Glutaredoxin from Alphaproteobacteria poses a mixed chemical problem: the nonpolar and aromatic side chains around its cysteine pair lie beside loop backbone and charged groups. A nanobody covering this site must bury the greasy surface without stranding the polar groups.

Target sequence: MKKILIYSSEICPYCIAAKKLFKQYNLKFEEKNIDNNLDLKNEMIKLASGRQTVPQIFFDDLHIGGYDDLCRFSEDVNLKDFIYEK

Starting nanobody: QVQLVESGGGLVQAGGSLRLSCAASGFTFSTADMGWYRQAPGKQRELVAAIDSRGTATYGDSVKGRFTISRGNAKNTVYLQMNSLSVEDTAVYYCARLETEGSSFIVDDLNIYWGQGTQVTVSS

Here is the predicted structure of the unmutated complex.
Amino acid sequence: MKKILIYSSEICPYCIAAKKLFKQYNLKFEEKNIDNNLDLKNEMIKLASGRQTVPQIFFDDLHIGGYDDLCRFSEDVNLKDFIYEK
Amino acid sequence: QVQLVESGGGLVQAGGSLRLSCAASGFTFSTADMGWYRQAPGKQRELVAAIDSRGTATYGDSVKGRFTISRGNAKNTVYLQMNSLSVEDTAVYYCARLETEGSSFIVDDLNIYWGQGTQVTVSS
Repeated sequence: MKKILIYSSEICPYCIAAKKLFKQYNLKFEEKNIDNNLDLKNEMIKLASGRQTVPQIFFDDLHIGGYDDLCRFSEDVNLKDFIYEK
Repeated sequence: QVQLVESGGGLVQAGGSLRLSCAASGFTFSTADMGWYRQAPGKQRELVAAIDSRGTATYGDSVKGRFTISRGNAKNTVYLQMNSLSVEDTAVYYCARLETEGSSFIVDDLNIYWGQGTQVTVSS
């Protein structure tokens, strides 16, 4: 089972949308909230290849991107099957 | 200059309704993502609703099913219809223009444009 990681901010509507999508599929995820946390913000930017936006979504080491990238990914791939595959 | 002018706030009885308006100027409204946020005394500002340029809305959990965000691109105005109001909805409501890159929220605070806010007070 792949780990889902999301970097988020409390005021970000697309972070809320991404988490709702994971909950809809009954997928567990870890959240790293970058609000008032420069170390986590810098960690996100480094792992997201310089992207300074939230959300940033990872399945294990695979960088999915933001909410629109997640939606595009899920159009081509069944998320539940992908996460539960090795 | 970006200007966001909220209106429609006030005092309302619990169970009642209000409609907020935010007149926008100083930017291309039809392509902007817009939002409504609120801040109650002693609490952090929280998302109420956001609407992207295509009209797709996202709602905070506390207002699900009771509030509706909409946009009138011809009037450069974003609206918030608030129904079934309760005391917990008492707050200053802020209109915001969101700086986004696709469906991604830019985390630099200098890229958020806030209105001055309008007070909504719900009496029991």

Numbering is sequential along each chain, not an antibody scheme. Every structure and outcome here is a model's prediction rather than a laboratory measurement. Edits were made to the binder, always on the best design so far, called the template.

## Design 1

T58W replaced a threonine resting on target P13 and I16; F105Y altered a ring against target I11, C12 and V54. The pair likely disfavored complex formation. No reliable pose emerged to explain why.

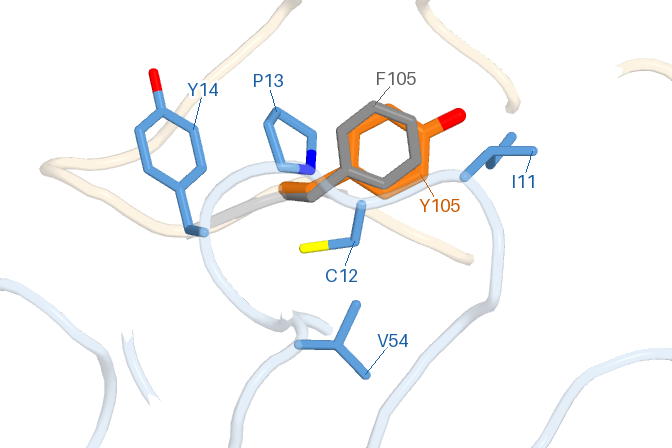
F105Y near target I11, C12 and V54, with the old side chain gray, the new orange and target residues blue. Throughout, dashed lines are the polar contacts of just the one model drawn; the discussion ignores those that don't recur across predictions.

## Design 2

D33K replaced a hydrogen-bond partner of target Y14, and V107R a valine against target I34, K41 and V54. In the model, the binder appeared far worse at binding. Its placement was uncertain, though arginine near target K41 may have been repelled.

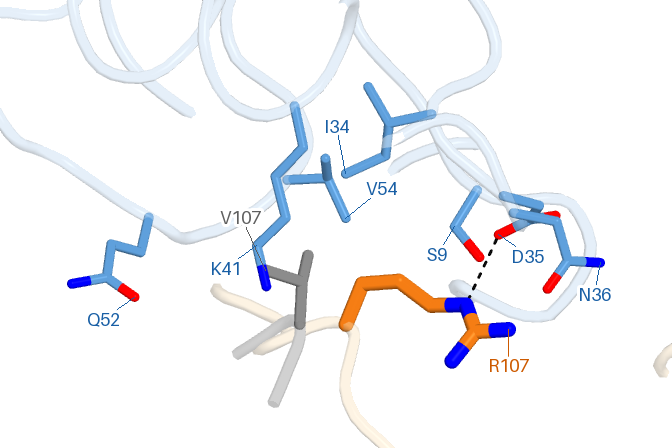
V107R near target I34, K41 and V54.

## Design 3

S104G removed a side chain touching target T53, while V107I enlarged the valine beside target I34, K41 and V54. Predicted engagement was essentially unchanged. Glycine only grazed the target, while isoleucine added packing on target Q52, perhaps compensating.

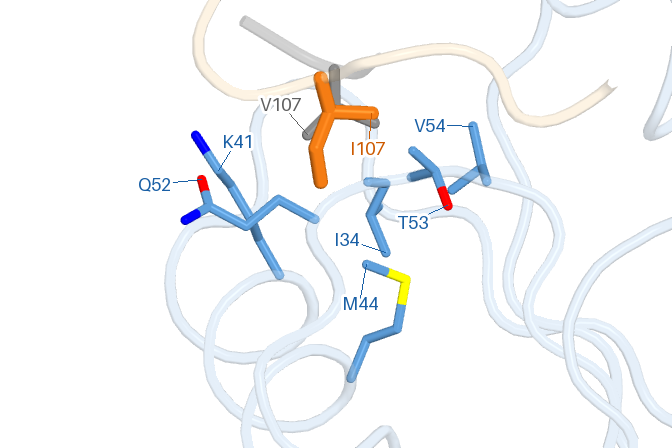
V107I near target I34, K41 and Q52.

## Design 4

T58Q lengthened the residue on target P13 and I16; I106F replaced one skimming target Q52 and T53. Together they greatly improved predicted binding, and this became the template. Glutamine added target A17 and hydrogen-bonded to target K20, which lost its bond to the binder's Y59 backbone. Phenylalanine settled on target T53. Longer polar reach, a broader packing face or both could explain the gain.

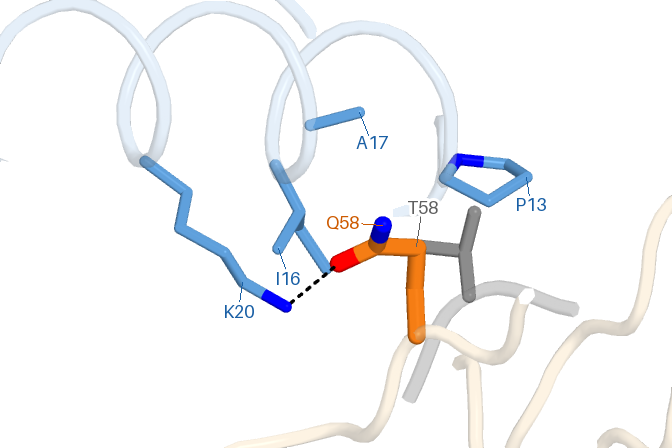
T58Q near target P13, I16, A17 and K20.

## Design 5

S104F and F106Q replaced two contacts with target T53, and F105Y altered the ring spanning target I11 to Y14 and V54. The complex was predicted to form less readily. All three new residues made little contact, and backbone hydrogen bonds to target V54 and Q52 vanished, suggesting that CDR3 had lifted away.

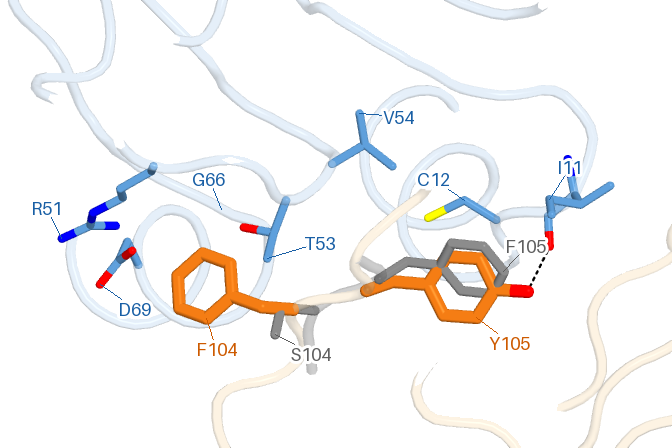
F105Y and S104F near target I11, T53 and V54.

## Design 6

S104L, F105R and F106S rewrote the same stretch, which lay on target T53, V54 and I11 to Y14. The modelled binder held on about as tightly as the template. The pose shifted: arginine formed a salt bridge with target D68, leucine packed there too, and serine hydrogen-bonded to target T53. Binder V107 took over the backbone bond to target V54, so a new arrangement apparently made up for the old.

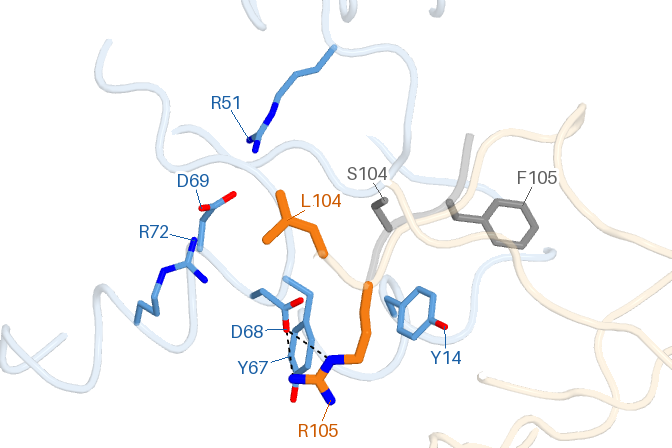
F105R and S104L near target Y14, Y67 and D68, with the old binder overlaid on the new pose.

## Design 7

L98F enlarged a residue grazing target P13 and Y14; S104P replaced the serine on target T53. These edits likely disfavored complex formation strongly. Phenylalanine reached target P13, but proline left target T53, and binder S103 and V107 lost packing. Proline's constrained backbone may have distorted the loop.

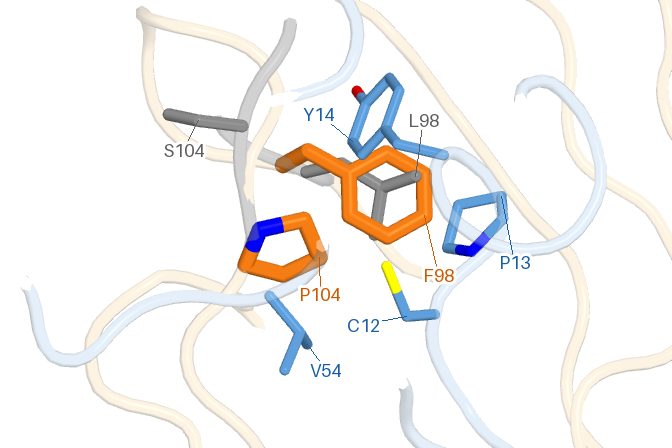
S104P and L98F near target P13, Y14 and V54, with the old binder overlaid on the new pose.

## Design 8

Q58T reverted the partner of target K20, and F105I replaced the ring over target I11 to Y14. In the model, the binder appeared worse at binding. Threonine lost target K20 and A17, while isoleucine packed only on target C12 and Y14. Either loss of reach could have mattered.

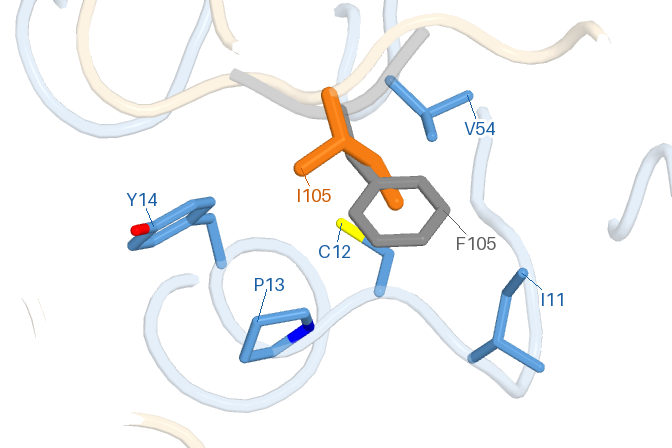
F105I near target I11, C12, P13 and Y14.

## Design 9

L98V, G102S and S104K changed residues that respectively grazed target P13 and Y14, grazed target D68 and rested on target T53. The outcome for predicted engagement was a loss. Valine made no lasting contact, serine packed on target D68, and lysine kept target T53. These small differences left the result unexplained.

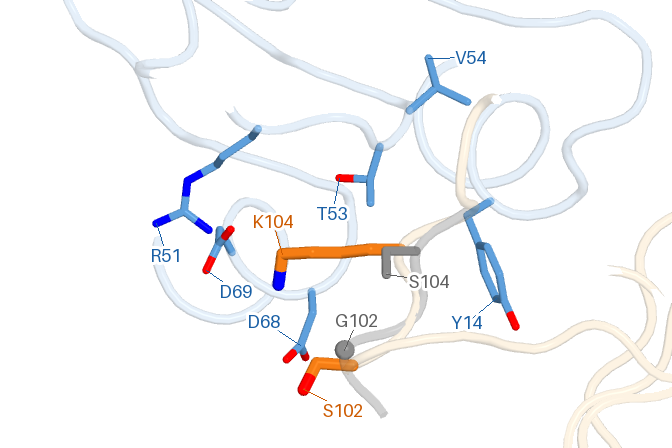
S104K and G102S near target R51, T53 and D68.

## Design 10

Y59F removed a hydroxyl from a residue brushing target I16, and F106V shrank the one on target T53. The combination impaired predicted binding. Both contacts persisted, but packing elsewhere on target I11, Y14 and K41 thinned. The ring at binder position 106 may have helped seat its neighbors.

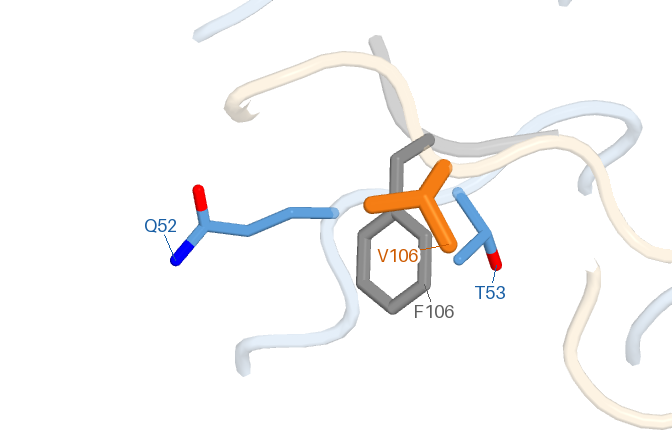
F106V near target Q52 and T53.

## Design 11

Q58W replaced the glutamine bonded to target K20; F105Q put an amide where a ring covered target I11 to Y14. The complex was predicted to form much less readily. Tryptophan lay on target P13, Y14 and A17 without that bond, and the new glutamine packed only on target C12 and Y14. Polar and nonpolar groups probably both ended up poorly matched.

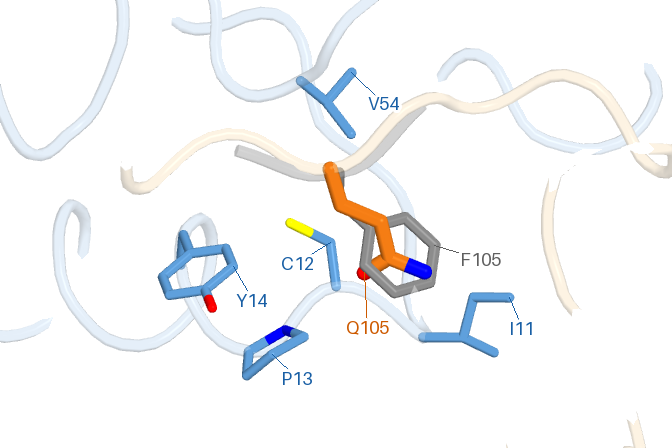
F105Q near target C12, Y14 and V54.

## Design 12

Q58V replaced the partner of target K20, F105V the ring over target I11 to Y14, and V107I the valine against target I34 and K41. The modelled binder held on more loosely than the template. Isoleucine added target M44, I45 and V54, apparently too little to offset the lost hydrogen bond and reduced packing at the two new valines.

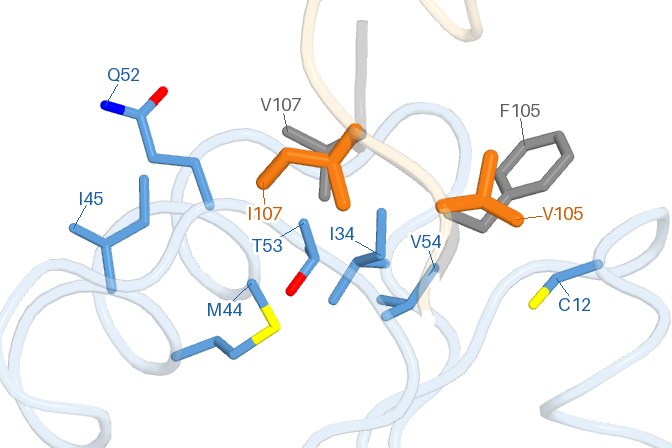
V107I and F105V near target C12, I34, M44 and V54.

## Design 13

D33V removed a hydrogen-bond partner of target Y14, S103M lengthened a residue on target Y14 and Y67, and F105M replaced the ring over target I11 to Y14. The set likely left complex formation about the same. Methionine 103 gained packing and a backbone hydrogen bond with target D68, possibly balancing lost bonds to target Y14 and K20 and the smaller footprint of methionine 105.

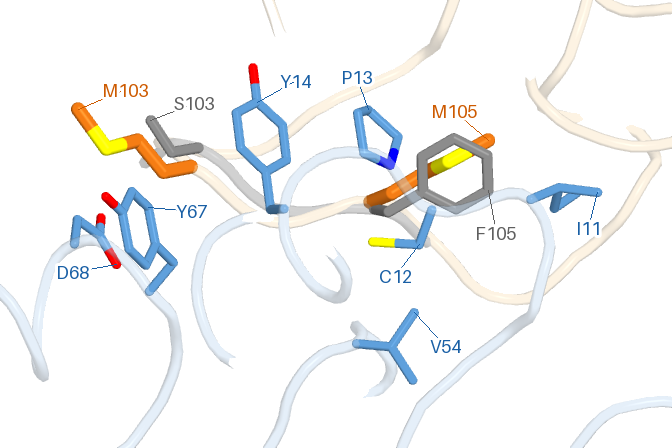
F105M and S103M near target C12, P13, Y67 and D68.

## Design 14

S103V branched the residue against target Y14 and Y67; F105Y added a hydroxyl to the ring over target I11 to Y14. In the model, the binder appeared far worse at binding, and could not be placed confidently. Tyrosine 105 had again accompanied a loss, hinting that its hydroxyl fitted poorly, though it was never tested alone.

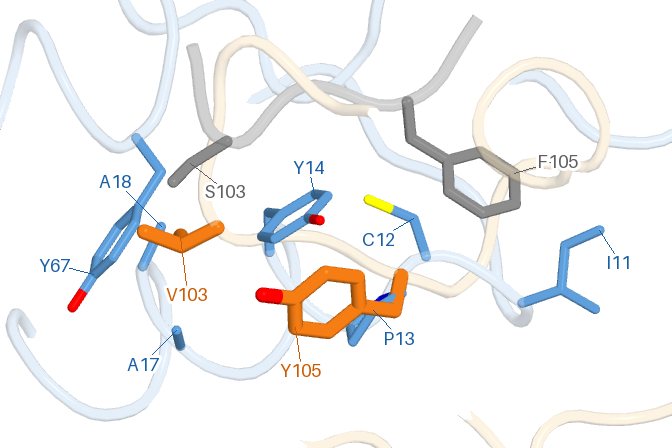
F105Y and S103V near target C12, Y14 and Y67, with the variant overlaid on the earlier pose.

## Design 15

D33L replaced the aspartate bonded to target Y14, T56F a threonine without steady contact, and F105V the ring over target I11 to Y14. The outcome for predicted engagement was an improvement, making this the template. Leucine packed on target P13 and Y14, and phenylalanine on target Y14, A17 and Y67. Binder D52 and E101 gained hydrogen bonds to target Y14 and T53, respectively. Valine covered less but kept the backbone bond to target V54. Enclosing the target's Y14 ring plausibly drove the gain, although no edit was isolated.

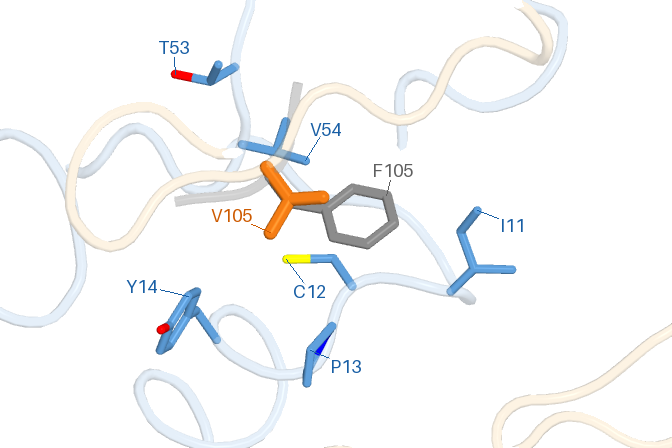
F105V near target C12, Y14 and V54.

## Design 16

R54K altered the salt-bridge partner of target D68, F56L the ring on target Y14, A17 and Y67, and V107T a valine now on target S9, I11 and V54. Together they hardly moved predicted binding. The bridge disappeared, leucine made only glancing contact, and threonine lost target V54, so the contacts did not explain this tolerance.

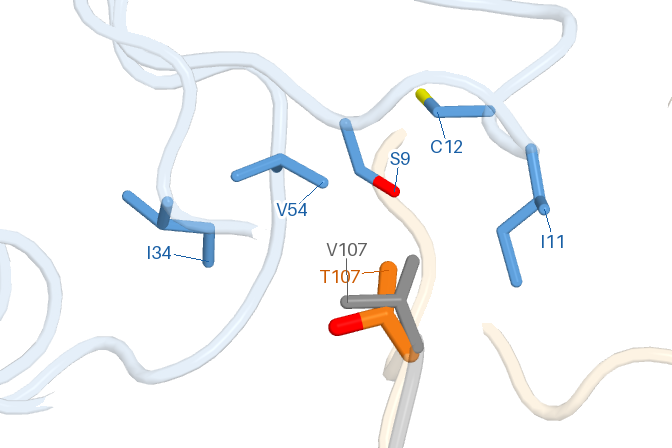
V107T near target S9, I11 and V54.

## Design 17

Q58V replaced the partner of target K20, V105M the valine on target C12 and Y14, and F106Y the ring on target T53. The complex was predicted to form about as readily. Valine packed on target P13 and I16 without the hydrogen bond, and methionine kept target C12. Tyrosine added target Q52, perhaps offsetting the losses.

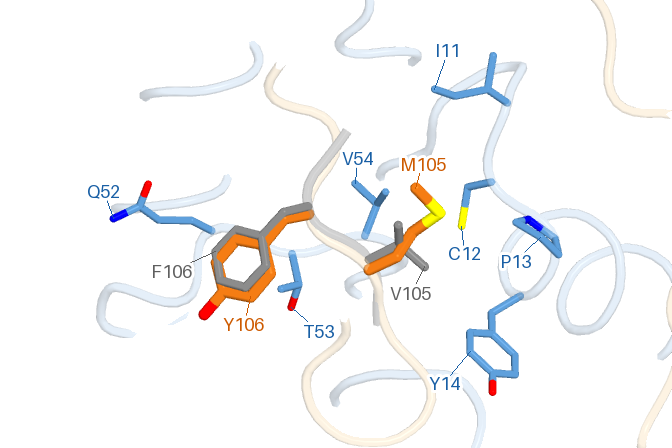
V105M and F106Y near target C12, Q52 and T53.

## Design 18

Q58V again replaced the partner of target K20, now with F106I removing the ring on target T53. The modelled binder held on more loosely than the template. Valine packed as in design 17, but isoleucine merely skimmed target Q52 and T53. That suggested a preference for a ring at binder position 106, though the two designs also differed at 105.

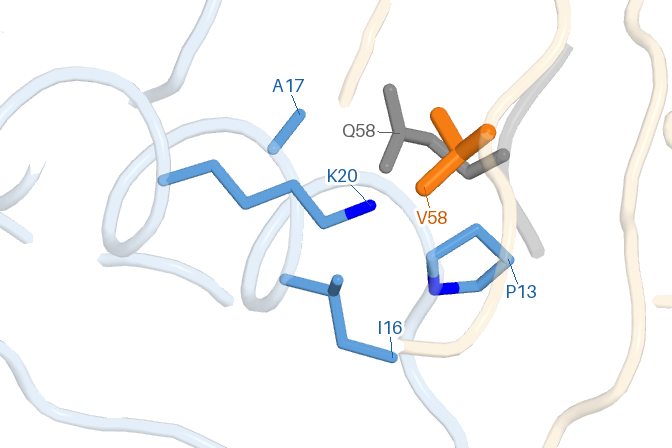
Q58V near target P13, I16 and K20.

## Design 19

D52R reversed the charge of a residue hydrogen-bonded to target Y14, and Q58Y replaced the one bonded to target K20. The pair likely disfavored complex formation. Arginine bridged to target D68 and tyrosine covered target P13, Y14 and A17, but both hydrogen bonds went. Binder F56 lost target Y14 and A17, possibly crowded out by its larger neighbors.

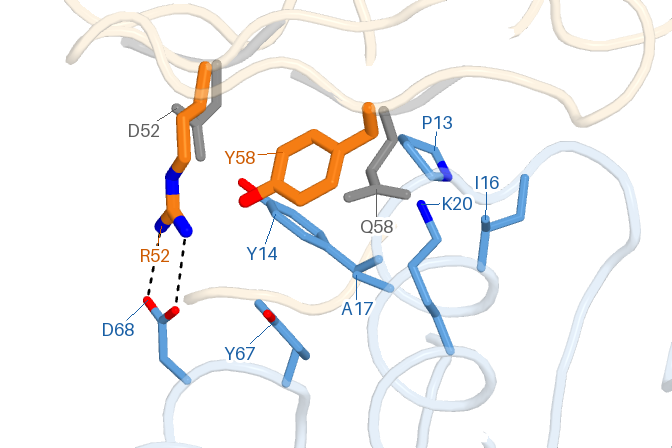
Q58Y and D52R near target Y14, A17, K20 and D68.

## What the predictions favor

Design 15 was the best overall, carrying D33L, T56F, T58Q, F105V and I106F. It had a confidently modelled interface and was predicted to bind far better than the start.

Final sequence: QVQLVESGGGLVQAGGSLRLSCAASGFTFSTALMGWYRQAPGKQRELVAAIDSRGFAQYGDSVKGRFTISRGNAKNTVYLQMNSLSVEDTAVYYCARLETEGSSVFVDDLNIYWGQGTQVTVSS

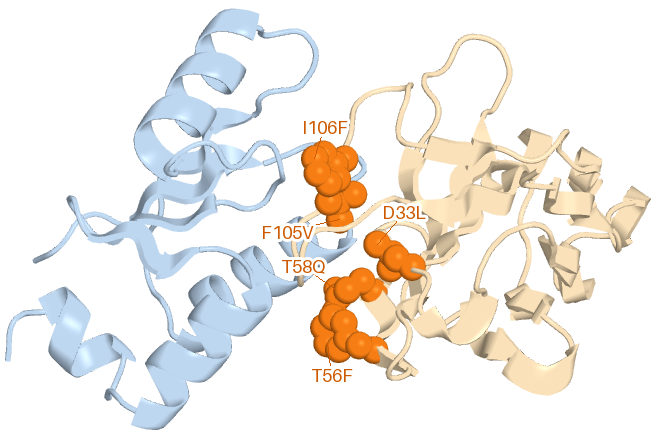
The final complex, with the target pale blue, the binder pale orange and side chains that differ from the start as orange spheres.

Because edits always came in groups, preferences at single positions are inferences. The predictions favor nonpolar cover around target P13 and Y14, here from binder L33 and F56, edged by hydrogen bonds from binder D52 to target Y14 and binder Q58 to target K20.

In CDR3, they favor backbone pairing with target V54, supplied by position 105 with a nonpolar side chain that need not be large, and an aromatic residue at 106 against target T53. Position 107 tolerated valine, isoleucine or threonine.

They argue against binder tyrosine at 105 and bulky aromatics at 58 and, more tentatively, against proline at 104 and positive charges at 33, 52 or 107. Added contacts offered little when they came at the cost of existing packing and hydrogen bonds.